Q: The target is a Mutator family transposase from Hyphomicrobiales, possibly just one domain: MDKDVAIAILSLAKSTDDIIGKLYTEIERIVDKNLKAQFDKAVGDLMGTIARDLIFPIEKFYPDLTIDDQPNQARP

The starting antibody Fv, with its heavy chain (HC) and light chain (LC) each numbered sequentially: VH: EVQLVESGGGLVQPGGSLRLSCAASGFNLDDDLMHWVRQAPGKGLEWVASIFPEFELTYYADSVKGRFTISADTSKNTAYLQMNSLRAEDTAVYYCARDSFYRGLDYWGQGTLVTVSS VL: DIQMTQSPSSLSASVGDRVTITCRASQSIRFMVAWYQQKPGKAPKLLIYSARNLQSGVPSRFSGSRSGTDFTLTISSLQPEDFATYYCQQFRYWPLTFGQGTKVEIK

The two are predicted to dock like this:
Amino acid sequence: MDKDVAIAILSLAKSTDDIIGKLYTEIERIVDKNLKAQFDKAVGDLMGTIARDLIFPIEKFYPDLTIDDQPNQARP
Amino acid sequence: EVQLVESGGGLVQPGGSLRLSCAASGFNLDDDLMHWVRQAPGKGLEWVASIFPEFELTYYADSVKGRFTISADTSKNTAYLQMNSLRAEDTAVYYCARDSFYRGLDYWGQGTLVTVSS
Amino acid sequence: DIQMTQSPSSLSASVGDRVTITCRASQSIRFMVAWYQQKPGKAPKLLIYSARNLQSGVPSRFSGSRSGTDFTLTISSLQPEDFATYYCQQFRYWPLTFGQGTKVEIK
Repeated sequence: MDKDVAIAILSLAKSTDDIIGKLYTEIERIVDKNLKAQFDKAVGDLMGTIARDLIFPIEKFYPDLTIDDQPNQARP
Repeated sequence: EVQLVESGGGLVQPGGSLRLSCAASGFNLDDDLMHWVRQAPGKGLEWVASIFPEFELTYYADSVKGRFTISADTSKNTAYLQMNSLRAEDTAVYYCARDSFYRGLDYWGQGTLVTVSS
Repeated sequence: DIQMTQSPSSLSASVGDRVTITCRASQSIRFMVAWYQQKPGKAPKLLIYSARNLQSGVPSRFSGSRSGTDFTLTISSLQPEDFATYYCQQFRYWPLTFGQGTKVEIK
């Protein structure tokens, strides 16, 4: 994997944080508690998949991409 | 049934070494992040180290970098914390905990006590 | 490092009271907060993840909320088994950090 491709994928994966936050905000408006819990779980699984299957594998190839960001490294 | 069982705690002199084990059952250790979190007597919780065994990724608190090593043996479904150059401030109950990615630390072991004292 | 400033450090309450515990993150951590309950001599138990998601098996009297960098754990009607120490924890950034804890005692 070329490093510029890894940087692009990592940037896009991190950018999903805003969309995920908006999903949780709208899901909070669901009155049916079972359906709300179902949607909350689905969003949690989406975040987990992005972290486990996109972000962590890139960190294995290029450990410096997440270390060089901040003294407090962002988790996936 | 998910279970985590820590072992290997005990009394050790400053400068000594100790190896903690975290035996996992009911899930595949390789699939999740595993954490060591410690709690000094009468104090709060402090994160120590983490491992993602699938990718051999490790993370350490600044207070333990260079002294502690986290590892995993996936054939035994067990994580380890090798603690070297131990200091009095390392005295704590050490917990291992599972992290299934954005689900918090959903399962914890019972803890194992490490006492570093002359 | 992200500081999680938890308040109050302790509180006294009666069975049936509404209890509110707050955590403030030193910078944005989005929704990446968990809440734990710990009883003496026991491991912490996860109550809330992602700021508001109730962990399976946790009673519905527990709830979590977020306003910017301010996070709240609420117990709507305190029960005898809820007397414990409560911790918030951020999991957005390394190192993972916990609040200092809130001890909830019987009045």

A: All structures and effects here are computed, not measured by experiment.

Q: LC R52S+F91L: good idea or bad idea for binding?

A: Bad idea; predicted binding drops sharply. In the parent, LC Arg52 forms salt bridges with target Glu28 and Asp40 and hydrogen-bonds to the Tyr24 backbone, while LC Phe91 rests against target Arg75. The mutant has no reliable pose. Serine cannot make those salt bridges, a plausible cost, though leucine may contribute.

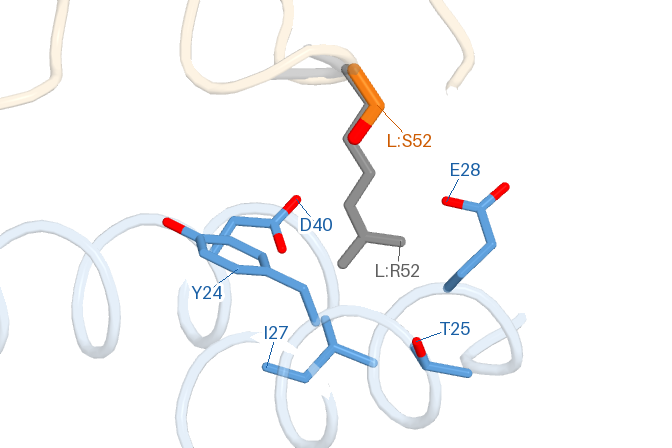
LC R52S overlaid on the parent's pose near target Tyr24, Glu28 and Asp40, with the old side chain gray, the new one orange and target residues blue. Throughout, dashed lines are the polar contacts of just the one model drawn; the text follows the consensus of the predictions, so the two can differ.

Q: What's the likely effect of HC R103K + LC F91Y?

A: No real change is predicted, so the parent stays. HC Lys103 keeps arginine's salt bridge to target Asp45, and still lies near the like-charged Lys41. LC Tyr91 only grazes target Arg75, and LC Phe31 loses target Gly21. Either positive side chain seems to serve at HC 103.

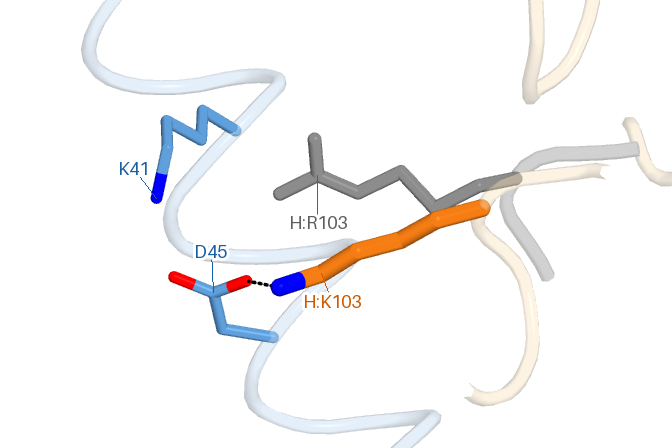
HC R103K beside target Lys41 and Asp45.

Q: Categorise HC L33Y + LC R52L+L96Y: affinity-enhancing, affinity-reducing or affinity-neutral.

A: Predicted to be strongly affinity-reducing. Bulkier tyrosines replace HC Leu33, against target Phe56, and LC Leu96, against target Arg75, while LC 52 again loses its charge. Crowding or missing salt bridges could be responsible, but no dependable pose emerges to tell.

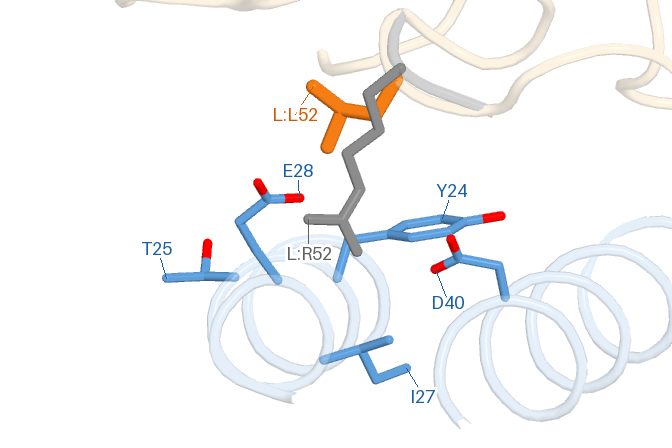
LC R52L overlaid on the parent's pose near target Tyr24, Glu28 and Asp40.

Q: Is HC F52L+L57V + LC Y93F a good idea for binding?

A: No, modelled binding drops. Both HC mutations shrink side chains covering target Phe56, and LC 93, alongside target Asn72 to Ala74, loses its hydroxyl. The mutant's placement is uncertain, leaving the cause open.

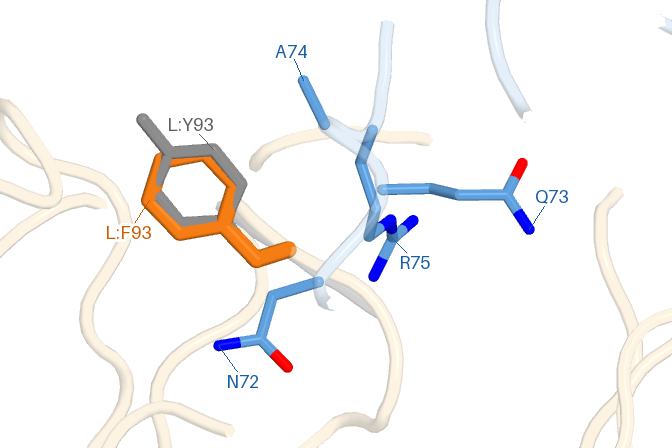
LC Y93F overlaid on the parent's pose near target Asn72 to Arg75.

Q: What would HC D30E + LC W94D likely do?

A: It is predicted to weaken binding. HC Asp30 has no stable contact, whereas LC Trp94 lies against target Gln73 and Arg75 and shares a backbone hydrogen bond with Gln73. That makes the small, negative aspartate the likelier culprit, although there is no trustworthy pose to check.

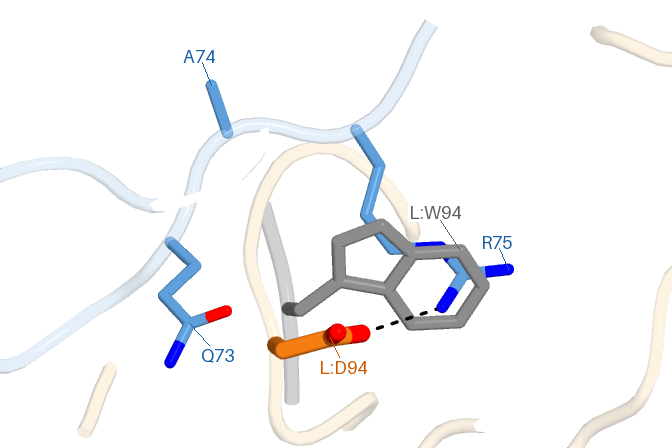
LC W94D near target Gln73, Ala74 and Arg75.

Q: How would you categorise HC Y59R + LC R52H+W94L?

A: Affinity-reducing, by prediction. Three contact residues change: HC Tyr59, which touches target Phe56 and hydrogen-bonds to Glu59, plus LC Arg52 and Trp94. Histidine is short and mostly uncharged, so probably a poor partner for target Glu28 and Asp40, but the new contacts cannot be modelled with confidence.

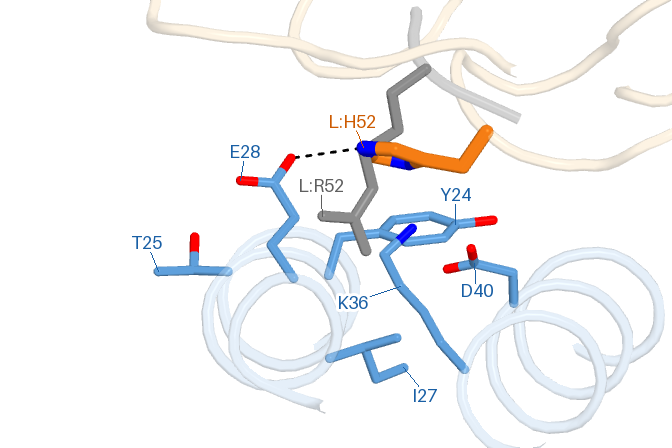
LC R52H near target Tyr24, Glu28 and Asp40.

Q: LC N53I+W94R: good idea or bad idea?

A: Good idea; predicted affinity rises, and this becomes the parent. The pose shifts, with LC Arg94 trading tryptophan's contacts for salt bridges to target Glu59 and Asp68. LC Ile53 keeps asparagine's contact with target Asp40 and adds Tyr24. HC Phe101 gains target Ala51, and HC Arg103 meets Gly44 and escapes Lys41. Charge pairing and extra nonpolar packing may both help.

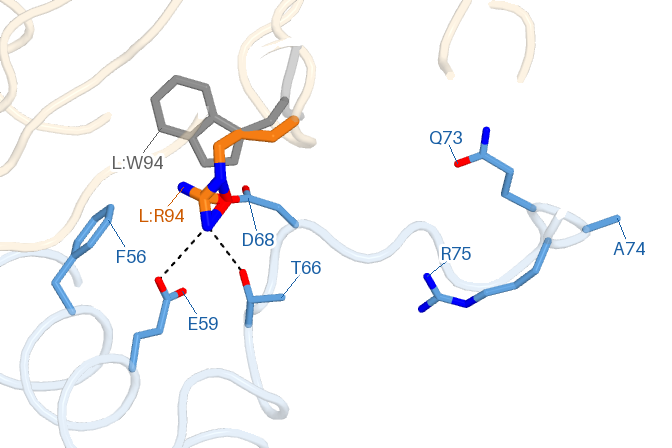
LC W94R with target Glu59, Asp68, Gln73 and Arg75.

Q: What's the likely effect of HC L33M+L57M+Y59Q?

A: A loss in binding is expected. Both methionines still touch target Phe56, but HC Met57 lets go of Glu59, and HC Gln59 retains neither tyrosine's packing on Phe56 nor its hydrogen bond to Glu59. HC Asp31 also loses its salt bridge to target Arg52. The tyrosine's reach and ring may matter here.

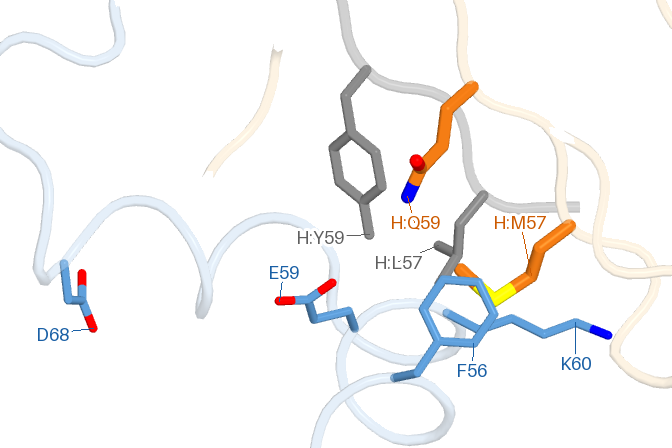
HC L57M+Y59Q near target Phe56, Glu59 and Lys60.

Q: Categorise HC F101Q + LC Q27T.

A: Affinity-reducing in the model. HC Phe101 spans target Gly48, Ala51, Arg52 and Phe56; glutamine merely brushes Asp45 and Gly48. LC 27 gives up only a faint contact with target Asn72. A polar side chain probably suits that largely nonpolar HC 101 site poorly.

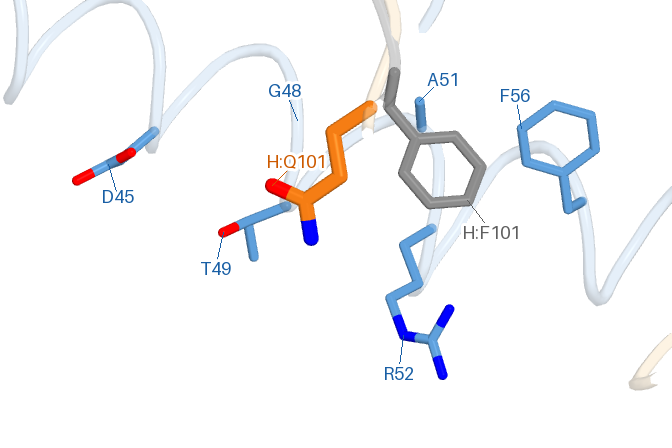
HC F101Q near target Gly48, Ala51, Arg52 and Phe56.

Q: Good idea or bad idea: HC F101I + LC R94N?

A: Bad idea; computed binding falls. HC Ile101 keeps only target Arg52 from phenylalanine's contacts. As the pose shifts, LC Asn94 touches target Ile67 and Arg75 and makes a backbone hydrogen bond with Gln73, but the salt bridges to Glu59 and Asp68 vanish. Either loss could matter.

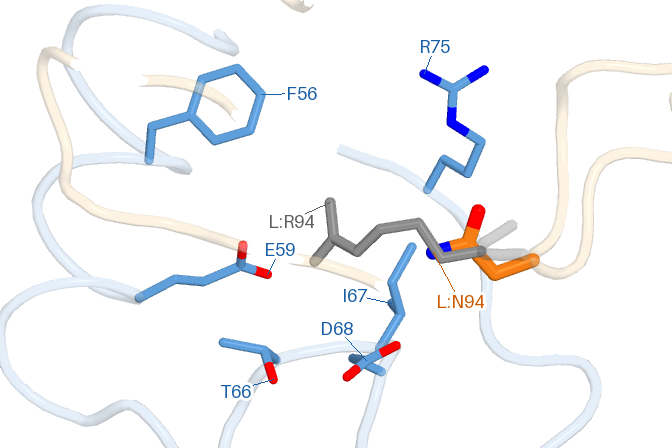
LC R94N with target Glu59, Ile67, Asp68 and Arg75.

Q: What's the likely effect of HC S100Y+F101I?

A: Little change is expected, and the parent is kept. HC Ile101 again reaches only target Arg52, and HC Tyr100 loses serine's glancing contact with Gly48. The contacts don't explain why predicted binding holds. Still, isoleucine is tolerated here, which suggests that losing LC Arg94 hurt the previous mutant.

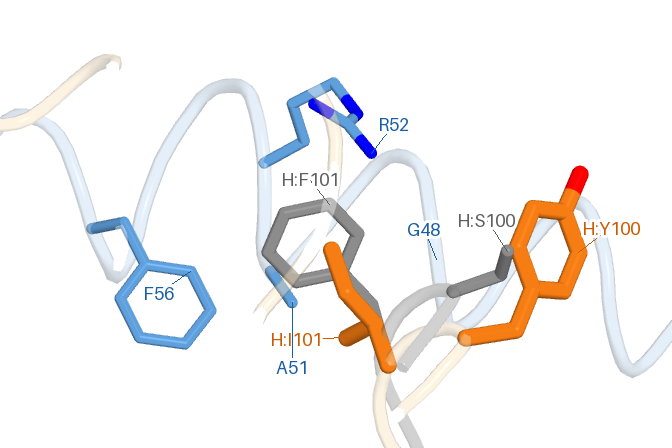
HC S100Y+F101I near target Gly48, Ala51, Arg52 and Phe56.

Q: Which category fits HC F55Q+L105F + LC Y93N?

A: Predicted affinity-enhancing, making it the new parent. HC Gln55 touches target Pro57 and Lys60 as phenylalanine did, though without the backbone hydrogen bond to Lys60 in this model. HC 105 is off the interface before and after. LC Asn93 keeps target Asp68 but drops Gln70 and Pro71. Nothing in these contacts accounts for the gain.

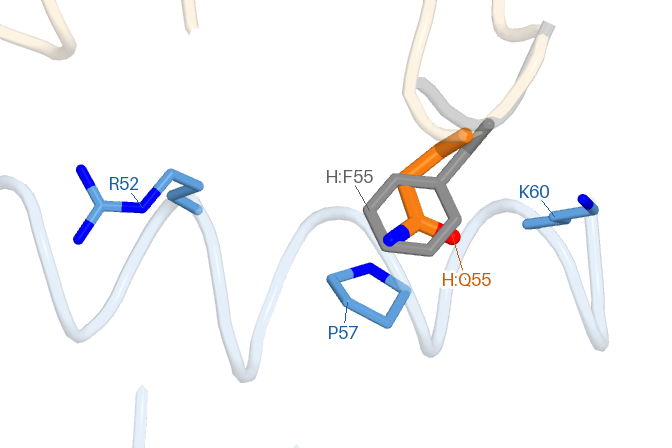
HC F55Q near target Arg52, Pro57 and Lys60.

Q: HC F52V + LC M32R: good or bad for binding?

A: Good; affinity is predicted to rise, and both mutations carry forward. LC Met32 hardly reaches target Asp17, whereas arginine forms a salt bridge with it and lies against Met47. HC Val52 keeps target Phe56 but releases Arg52. HC Tyr102 moves from target Met47 and Ala51 to Phe56, while HC Arg103 gains Met47 and a hydrogen bond to the Gly44 backbone. The new charge pair is an attractive explanation, though not isolated.

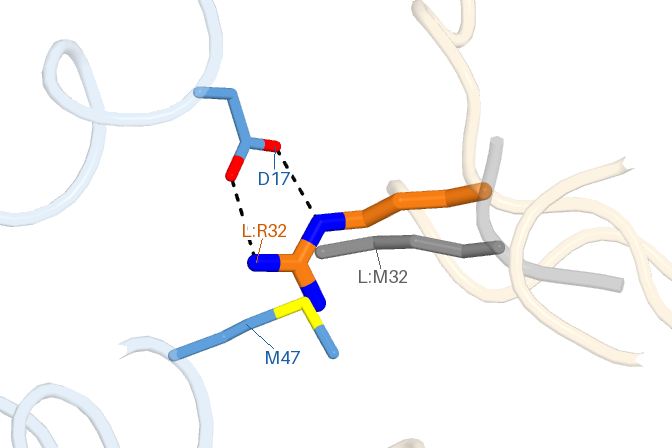
LC M32R beside target Asp17 and Met47.

Q: What's the likely result of LC S28M+N93R?

A: The model predicts weaker binding. Neither position holds a lasting contact in this parent, and LC Met28 adds none. LC Arg93 reaches target Asp68 without forming a salt bridge. Meanwhile LC Arg92 loses its hydrogen bond to the target Lys14 backbone, and HC Arg103 loses Met47, so the cost may be indirect.

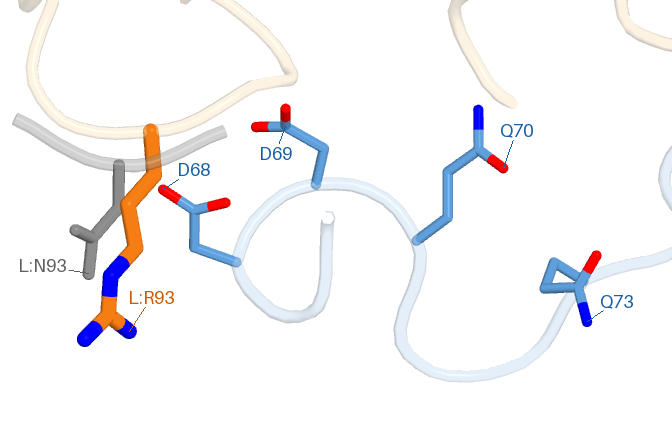
LC N93R near target Asp68, Asp69 and Gln70.

Q: Categorise HC L57H + LC F31R.

A: Strongly affinity-reducing, as modelled. HC Leu57 lies against target Phe56, Glu59 and Lys60, and LC Phe31 covers target Asp17, Ile20, Gly21, Tyr24 and Met47. Making both polar plausibly spoils two hydrophobic contacts at once, but the mutant settles into no clear pose.

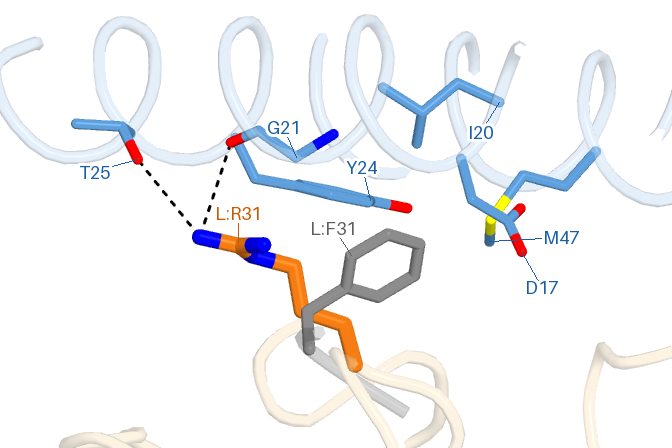
LC F31R near target Ile20, Gly21, Tyr24 and Met47.

Q: Is LC R30Y+F31R a good idea or a bad one?

A: A bad one; predicted binding drops. LC Tyr30 touches target Asp17 and Asp18 but forfeits arginine's salt bridge to Asp18. LC Arg31 hydrogen-bonds to target Thr25 and the Gly21 backbone, yet abandons Asp17, Ile20 and Met47. The new bonds apparently cannot repay the lost packing and charge pairing.

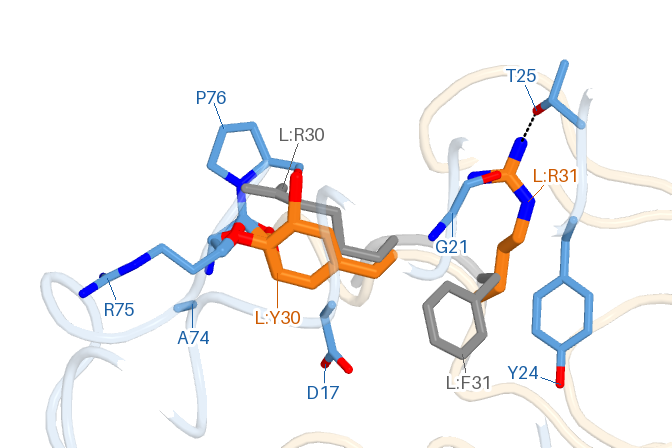
LC R30Y+F31R near target Asp17, Gly21, Tyr24 and Thr25.

Q: What's the likely effect of HC F101M + LC R52I?

A: A predicted loss in binding. HC Met101 preserves phenylalanine's contacts. LC Ile52 rests against target Tyr24 and Glu28 but lacks the hydrogen bond to Tyr24 and the salt bridges to Glu28 and Asp40. HC Arg103 also loses its salt bridge to target Asp45. This points toward LC 52, without clearing the methionine.

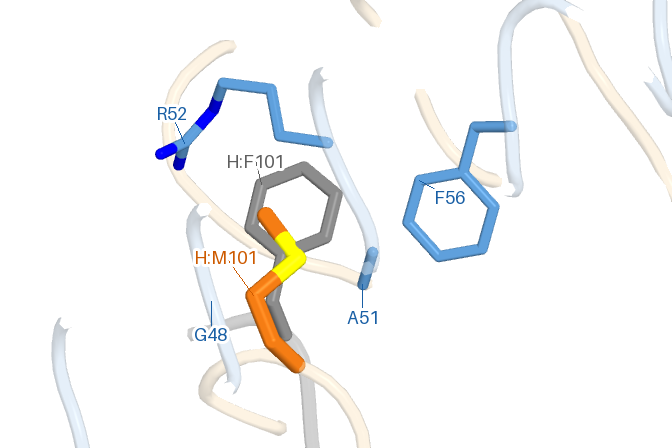
HC F101M near target Gly48, Ala51, Arg52 and Phe56.

Q: Categorise HC D31G+R103T + LC N93S.

A: Expected to be affinity-reducing. HC Gly31 loses the salt bridge to target Arg52. HC Thr103 only skims target Gly44 and Met47, giving up the Asp45 salt bridge and the Gly44 hydrogen bond. LC Ser93 gains a contact with target Asp68, seemingly too little to offset the missing charge pairs.

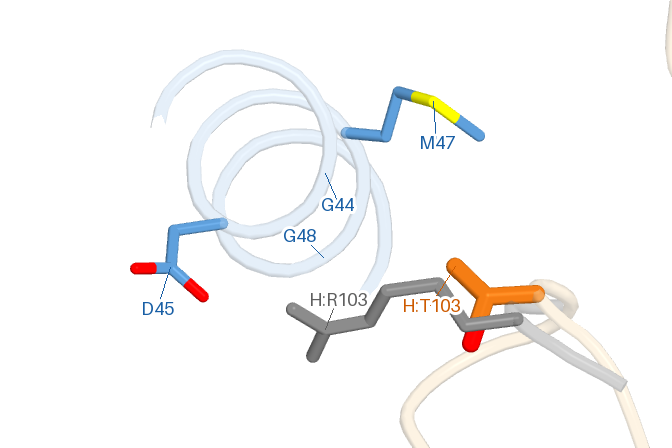
HC R103T near target Gly44, Asp45 and Met47.

Q: Which design comes out best overall?

A: The one carrying HC F52V+F55Q+L105F and LC M32R+N53I+Y93N+W94R. It has a confidently modelled interface and is predicted to bind far better than the start: VH: EVQLVESGGGLVQPGGSLRLSCAASGFNLDDDLMHWVRQAPGKGLEWVASIVPEQELTYYADSVKGRFTISADTSKNTAYLQMNSLRAEDTAVYYCARDSFYRGFDYWGQGTLVTVSS VL: DIQMTQSPSSLSASVGDRVTITCRASQSIRFRVAWYQQKPGKAPKLLIYSARILQSGVPSRFSGSRSGTDFTLTISSLQPEDFATYYCQQFRNRPLTFGQGTKVEIK

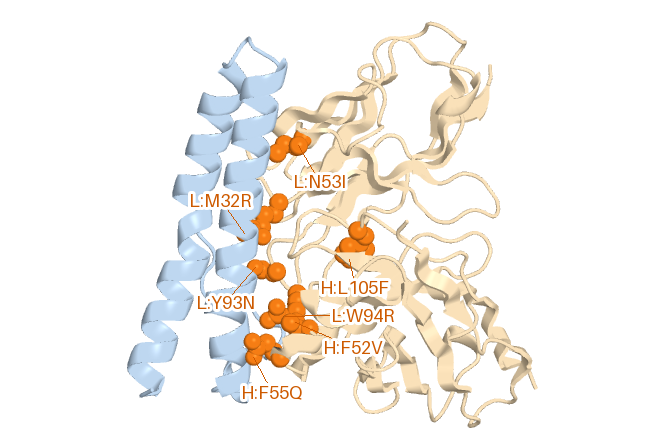
The final complex, with the target pale blue, the binder pale orange and side chains that differ from the start as orange spheres.

Q: What does this target want from a binder?

A: The predictions favor positive side chains paired with its acidic residues: LC Arg30, Arg32 and Arg92 at target Asp17 and Asp18, LC Arg52 at Glu28 and Asp40, LC Arg94 at Glu59 and Asp68, and HC Arg103 at Asp45, where lysine also appears workable. Target Arg52 takes the opposite charge, from HC Asp31 and Glu54.

They also favor nonpolar cover on two patches. LC Phe31 spans target Ile20, Tyr24 and Met47, with LC Ile53 joining it on Tyr24. HC Leu33, Val52, Leu57, Tyr59, Phe101 and Tyr102 surround target Phe56, with Tyr59 also hydrogen-bonding to Glu59. HC 101 can tolerate isoleucine, at least beside Tyr100.

They argue against removing the paired charges, especially LC Arg52, and against polar replacements at LC 31 or HC 57, 59 and 101. A nearby acid does not guarantee that arginine will help, as LC 93 suggests. Because every mutant combines mutations, these preferences for individual positions remain inferences.